A glutamate near the end of the target's last helix is the landmark of this site, with much of the binder's CDR2 loop gathered around it. The target is a zinc-binding protein, and the binder is a nanobody.

Target sequence: MDIQVAKVGVVSCSGEEIPEGTLCRLACRRVLDERPGETVTICLPLFIAGGEEERTFASNYPTITVDGCDKLCAAKATEMLSGKPSKSLSIPEILQKHGLTPPVKLRHFGPEEEAAVKAVAAEIARAVDEVLEEE

Starting nanobody: QVQLVESGGGLVQAGGSLRLSCGASGTDGTIRAMGWYRQASGKQRELVASIRSYLGIKYADSVKGRFTISRDNAKNTVYLQMNSLKPEDTAVYYCKALIREYSVAIFYWGQGTQVTVSS

Predicted complex (target, then binder):
């Protein structure tokens, strides 16, 4: 009997200077914590600082990238240095889809930001489910 | 222990029909997807049809209109009705399931069943 553990890569942008970056990192962390057997991540700079083993991340795992702004750091770095993402999610697009305004607080989120974190995390989790089913 | 058991393969003349079955046993997990892949001699394994909880039913272009996938959730069984069979459908057909057991998602494969379509 052949078996294969299925895992999906979830790679977040590193933004700390806009609220959408904080939202991106918190929502990705929530999915990683809630789905530890189905998800895995890598530090975005490790595509540069690491070796070939680290740069094969997107070859080993179908990968979702999540970006807080139109610079698309996670999507571009993953594609350039590892492999093409299976899905690339944008915080502004997710917020618009759910009728939510971008957070105003930079890094110190509280209860007021929870709806946005939940909405983004739900979209990432849906993408995880879809990527698993595409395989 | 999870097991996927295929049945229904065999030899059939072109234009004929076969119905494949695949039952999943030995799991309390959630079956997220079930489907059929095939591998002809000397070729790569390819998707034929799948039923997926979020993405729905998908068919390979080469079998659309001729093959129908269905699932009996009560029996954890997937079926592939293959009509208007052609010699190029000759392959080993494998059942595949995506099952979430506790916190882990796992792909399982069956042992395969031979389908041979004579010209």
């Amino acid at each position: 009997m052949d078996i294969q553990v299925a895992k999906v890569g979830v790679v977040s942008c590193s933004g700390e200077e806009i609220p959408e970056g904080t939202l991106c990192r918190l929502a990705c962390r929530r999915v990683l914590d809630e789905r530890p057997g189905e998800t895995v991540t890598i530090c975005l700079p490790l595509f540069i600082a690491g070796g070939e083993e680290e740069r094969t991340f997107a070859s080993n795992y179908p990968t979702i990238t999540v970006d807080g702004c139109d610079k698309l750091c996670a999507a571009k770095a993953t594609e350039m240095l590892s492999g093409k993402p299976s899905k690339s999610l944008s915080i502004p697009e997710i917020l618009q889809k759910h009728g939510l305004t971008p957070p105003v607080k930079l890094r110190h989120f509280g209860p007021e930001e929870e709806a946005a974190v939940k909405a983004v995390a739900a979209e990432i989790a849906r993408a995880v489910d879809e990527v698993l089913e595409e395989e | 222990q999870v097991q996927l058991v295929e049945s229904g393969g065999g030899l059939v003349q072109a234009g004929g029909s076969l119905r494949l079955s695949c039952g999943a046993s030995g799991t309390d997990g959630t079956i997220r997807a079930m489907g059929w892949y095939r591998q002809a001699s000397g070729k790569q394994r390819e998707l034929v049809a799948s039923i997926r909880s979020y993405l729905g039913i998908k068919y390979a272009d080469s079998v659309k209109g001729r093959f129908t996938i269905s699932r009996d959730n009560a029996k954890n069984t997937v079926y592939l009705q293959m009509n208007s069979l052609k010699p190029e459908d000759t392959a080993v057909y494998y059942c595949k399931a995506l099952i979430r057991e506790y916190s882990v998602a796992i792909f399982y494969w069956g042992q395969g069943t031979q389908v041979t379509v004579s010209s």

Numbering runs sequentially along each chain rather than by an antibody scheme. The landmark, Glu133, shares an acidic stretch with target Asp129, Glu130 and Glu134. The binder's CDR3 pairs its backbone with target Gln4 and Ala6 and reaches the loop carrying Glu38.

All structures and binding outcomes here are computed, not measured. Each candidate is built on the best design so far, called the template, and compared with it.

## Candidate 1: Ser53 and Ser103

Introduce p.Ser53Asn + p.Ser103Val and what you get is a decline in predicted binding. In the template, Ser53 has a backbone hydrogen bond to target Glu133, as Ser103 does to target Gly37. Branched valine may strain CDR3, but the candidate has no reliable pose to show this. The template stays.

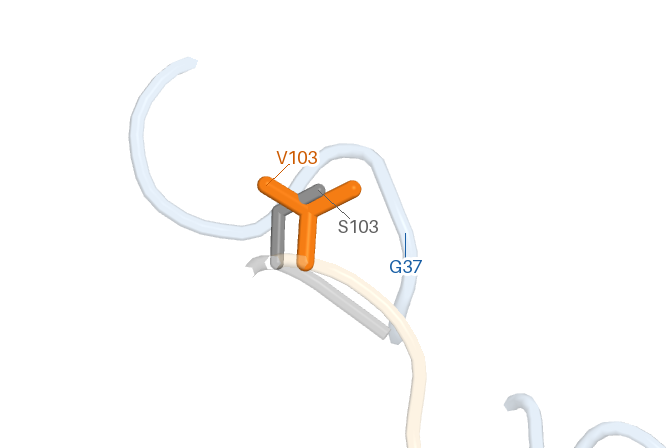
Close-up of p.Ser103Val by target Gly37, with the old side chain gray, the new one orange and the target blue. Dashes in these pictures mark polar contacts in a single prediction; the text counts only contacts that most of the models share.

## Candidate 2: Arg32 and Ser103

Once p.Arg32Tyr + p.Ser103Pro is made, the modelled interaction is undermined, and the pair is dropped. Tyrosine cannot reproduce the salt bridges from Arg32, in CDR1, to target Asp129 and Glu133, while proline constrains the backbone near target Gly37. Either could matter, though the new arrangement is uncertain.

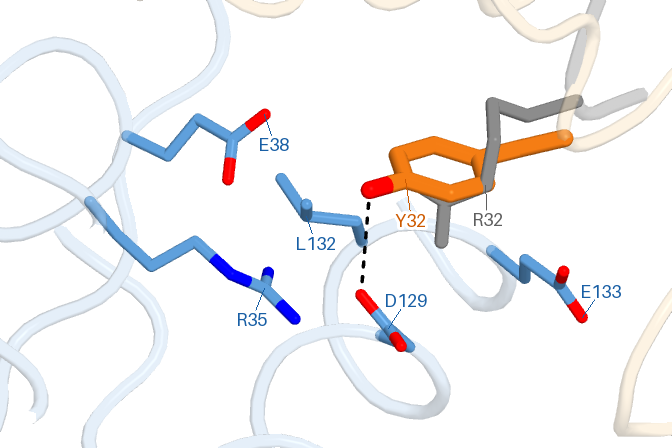
p.Arg32Tyr with target Glu38, Asp129 and Glu133.

## Candidate 3: Arg52 and Leu55

For p.Arg52Tyr + p.Leu55His, the consequence is that predicted binding worsens. Both original CDR2 residues rest against target Glu133, with Leu55 also spanning target Glu130 and Glu134. Rigid rings may fit this helix poorly, but no dependable placement emerges. Neither substitution is kept.

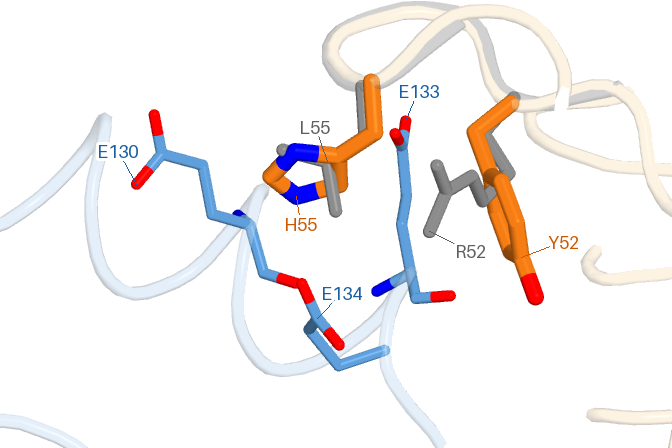
p.Arg52Tyr + p.Leu55His laid onto the template's pose, by target Glu130, Glu133 and Glu134.

## Candidate 4: Leu98 and Tyr108

Within CDR3, p.Leu98Val + p.Tyr108Phe sharply decreases predicted affinity and is discarded. Leu98 lies against target Leu132 and Glu133, and Tyr108 against target Met1 and Ile3. Conservative as they look, the substitutions shorten one side chain and strip a hydroxyl from the other. The pose is too uncertain to show which loss matters.

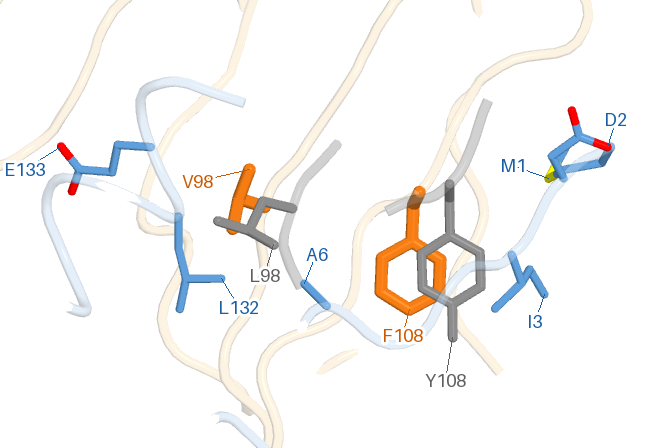
p.Leu98Val + p.Tyr108Phe with target Met1, Ile3, Leu132 and Glu133.

## Candidate 5: Ser53 and Phe107

The pair p.Ser53Asp + p.Phe107Leu leaves the binder about as potent in prediction, so the template stands. Asp53 loses the backbone bond to target Glu133 and brings a like charge near it. Leu107 keeps backbone pairing and packing with target Gln4 but gives up target Ala6 and Glu135. Binder Ala105 gains contact with target Leu132, perhaps compensating.

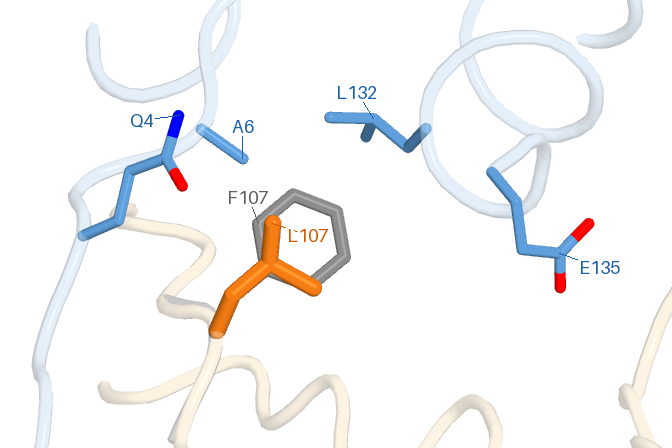
p.Phe107Leu with target Gln4, Ala6 and Glu135.

## Candidate 6: Ala105 and Phe107

What p.Ala105Leu + p.Phe107Asn does to computed binding is reduce it. These CDR3 positions pair with the target backbone at Ala6 and Gln4, respectively. With no trustworthy pose, one can only infer that leucine crowds the pairing or that asparagine sacrifices nonpolar packing. The template is unchanged.

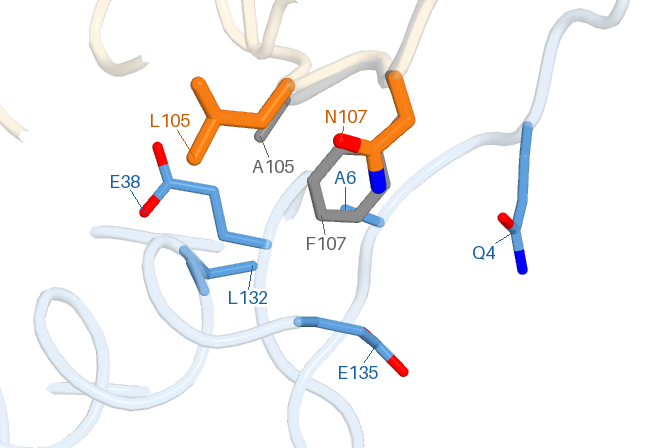
p.Ala105Leu + p.Phe107Asn with target Gln4, Ala6 and Glu38.

## Candidate 7: Tyr54 and Phe107

Introduce p.Tyr54Arg + p.Phe107Ile and you get an improvement in predicted binding, and a new template. In CDR2, tyrosine's hydrogen bond to target Asp129 becomes a salt bridge, and the arginine lies along target Glu130 and Arg126 despite the latter's like charge. Ile107 retains target Gln4 and Ala6 but loses Glu135.

Binder Val104 and Ala105 gain contact with target Val5 and Leu132, respectively, while binder Leu55 stops packing against target Glu133. Charge pairing and isoleucine's preference for extended backbones may both contribute.

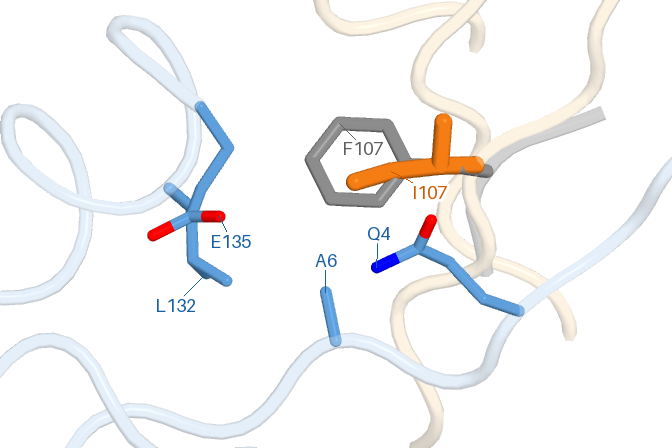
p.Phe107Ile with target Gln4, Ala6 and Glu135.

## Candidate 8: Ser53 and Ala105

Once p.Ser53Gly + p.Ala105Arg is made, the predicted interaction is severely undermined, and the template stays. Ser53 only grazes target Glu133 in this template, whereas Ala105 nestles against target Glu38 and Leu132. Arginine may be too large there, and glycine may loosen CDR2, but no settled pose confirms either idea.

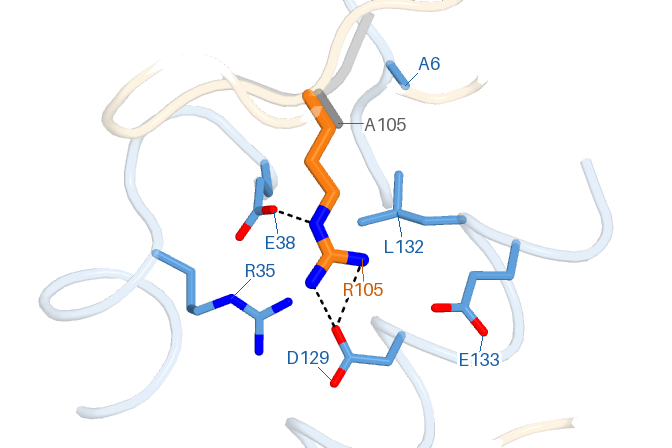
p.Ala105Arg with target Ala6, Glu38 and Leu132.

## Candidate 9: Arg52 and Leu55

With p.Arg52Phe + p.Leu55Val, computed binding worsens greatly, and both are dropped. Phenylalanine removes a positive charge beside target Glu133, and valine has less reach toward target Glu130 and Glu134. These are tentative explanations, since the candidate cannot be placed reliably.

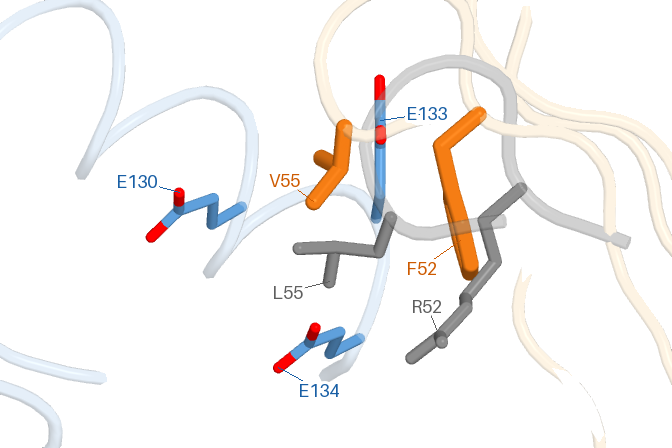
p.Arg52Phe + p.Leu55Val with target Glu130, Glu133 and Glu134.

## Candidate 10: Arg52 and Arg54

Within CDR2, p.Arg52Glu + p.Arg54Phe greatly decreases expected affinity and is set aside. It reverses the charge next to target Glu133 and removes the salt-bridge partner of target Asp129. The resulting geometry is unclear, but an acidic helix plausibly disfavors both moves.

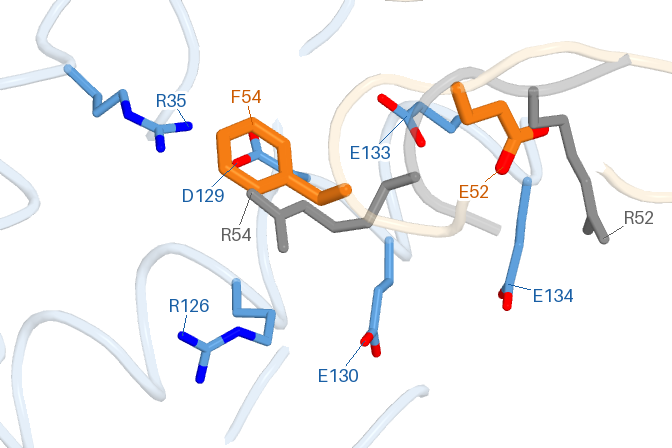
p.Arg52Glu + p.Arg54Phe with target Arg126, Asp129 and Glu133.

## Candidate 11: Tyr102 and Val104

The pair p.Tyr102Glu + p.Val104Leu renders the binder more potent in prediction, and both enter the template. Position 102 has no steady target contact before or after, while position 104, also in CDR3, shifts its packing from target Val5 to Gly37. These contacts do not clearly explain the gain.

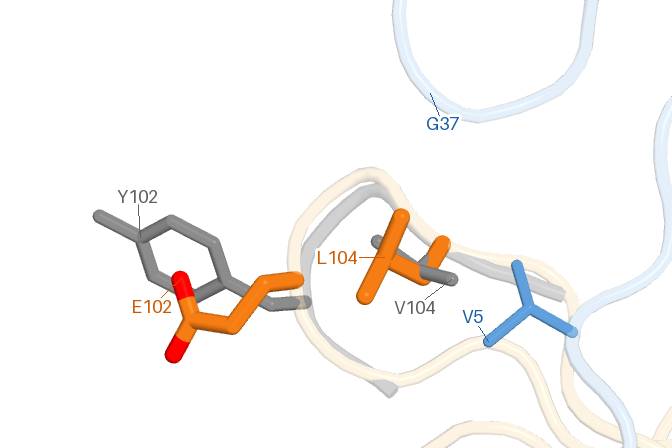
p.Tyr102Glu + p.Val104Leu with target Val5 and Gly37.

## Candidate 12: Ser53 and Ala105

What p.Ser53His + p.Ala105Asp does to modelled binding is reduce it steeply. His53 makes a backbone bond to target Glu133, which serine only brushes. Asp105 keeps alanine's contacts with target Ala6, Glu38 and Leu132, but presses a carboxylate against an acid and a hydrophobic residue, the likelier source of the penalty. The template stands.

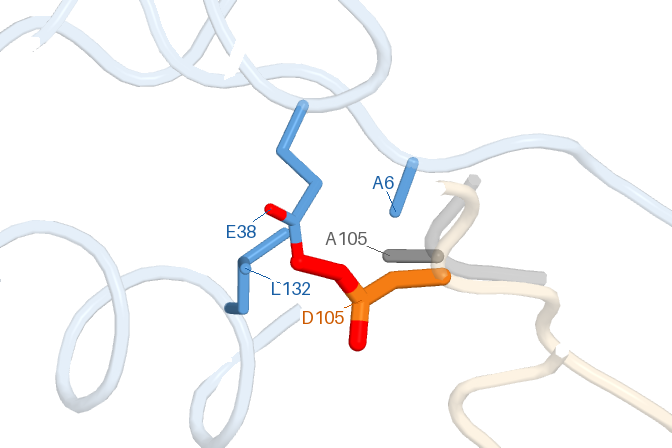
p.Ala105Asp with target Ala6, Glu38 and Leu132.

## Candidate 13: Arg100 and Ser103

Introduce p.Arg100Ile + p.Ser103Ile and you get a large decline in predicted binding, so neither is kept. The salt bridge from Arg100 to target Glu38 disappears, and binder Ala105 also loses that glutamate. Position 103 remains marginal to the interface. Holding Glu38 seems worth arginine's proximity to the like-charged target Arg35.

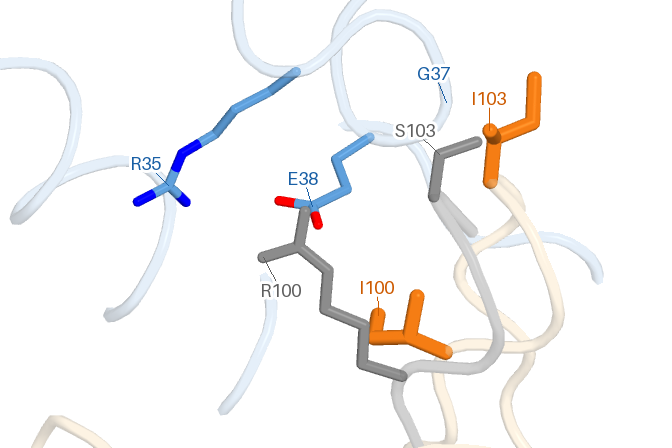
p.Arg100Ile + p.Ser103Ile with target Arg35, Gly37 and Glu38.

## Candidate 14: Ser53 and Ser103

Once p.Ser53Glu + p.Ser103Gly is made, the computed interaction is strengthened, and this becomes the template. Glu53 turns a glancing contact with target Glu133 into a backbone hydrogen bond, despite their like charges. Gly103, like serine, merely skims target Gly37 and Glu38. Its flexibility may ease the CDR3 turn, but the two effects cannot be separated.

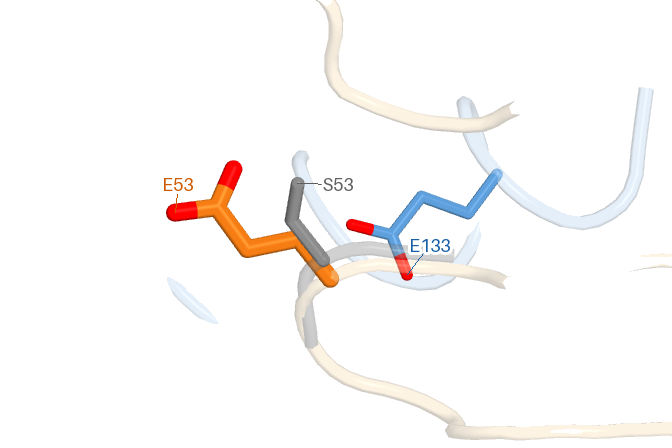
p.Ser53Glu beside target Glu133.

## Candidate 15: Arg52 and Gly103

For p.Arg52Lys + p.Gly103Arg, the consequence is much worse predicted binding, and the template stays. Lys52 still rests on target Glu133 and adds a hydrogen bond to its backbone, while Arg103 bonds to the backbone of target Glu34. Binder Arg32 switches a salt bridge from target Glu38 to Glu133. The contacts do not readily explain the loss: added hydrogen bonds are no guarantee of improvement.

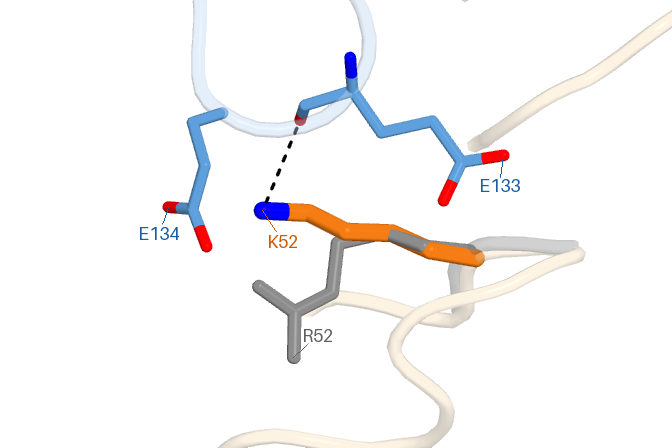
p.Arg52Lys with target Glu133 and Glu134.

## Candidate 16: Leu55 and Arg100

Within the binder, p.Leu55Lys + p.Arg100Gln decreases predicted affinity and is not adopted. Lys55 keeps target Glu130 but loses leucine's packing on Glu134 and backbone bond to Glu133. Gln100 offers target Glu38 a hydrogen bond in place of a salt bridge. New contacts elsewhere, including a salt bridge from binder Lys58 to target Glu134, apparently fail to compensate.

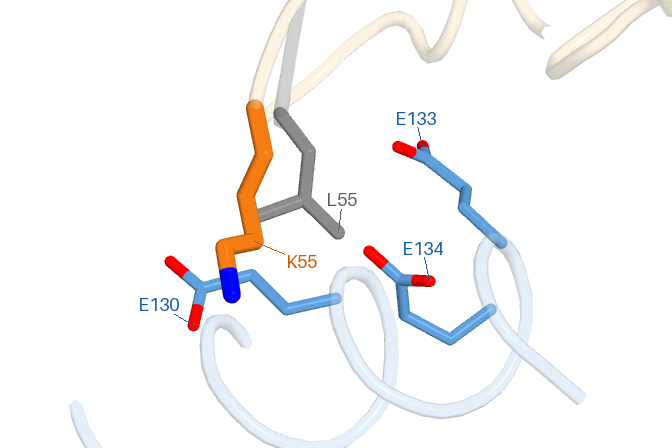
p.Leu55Lys with target Glu130, Glu133 and Glu134.

## What this target wants

The best design is candidate 14, with a confidently modelled interface and far better predicted binding than the start. It carries p.Ser53Glu + p.Tyr54Arg + p.Tyr102Glu + p.Ser103Gly + p.Val104Leu + p.Phe107Ile.

Final sequence: QVQLVESGGGLVQAGGSLRLSCGASGTDGTIRAMGWYRQASGKQRELVASIRERLGIKYADSVKGRFTISRDNAKNTVYLQMNSLKPEDTAVYYCKALIREEGLAIIYWGQGTQVTVSS

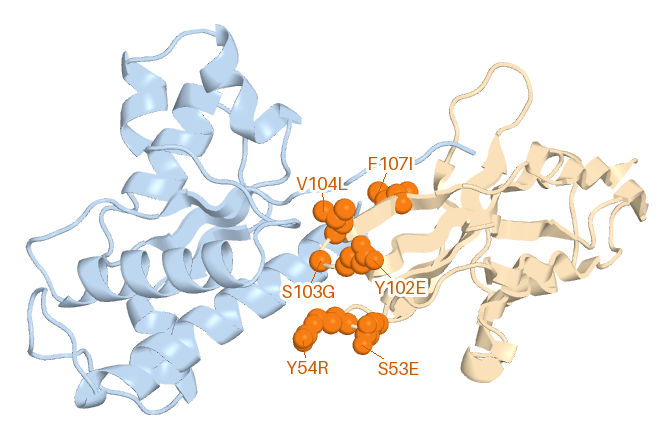
The final complex, with the target pale blue, the binder pale orange and side chains that differ from the start as orange spheres.

Because substitutions come in pairs, preferences at single positions are inferences. Against the acidic helix, the predictions favor arginine at binder positions 32, 52 and 54, leucine at 55 and 98 for packing, and backbone hydrogen bonds from CDR2 to target Glu133. Charge alone is a poor guide, since the best design has Glu53, while candidates with lysine at 52 or 55 fare worse.

In CDR3, they favor Arg100 bridging to target Glu38, a flexible Gly103, and Leu104 against target Gly37. Along the target's N-terminal stretch, they favor a small Ala105 and a hydrophobic residue such as isoleucine at 107, both pairing backbones with the target, and Tyr108 over target Met1 and Ile3. They argue against bulk or charge at 105, larger or rigid residues at 103, and replacing binder Arg52, Leu55 or Arg100.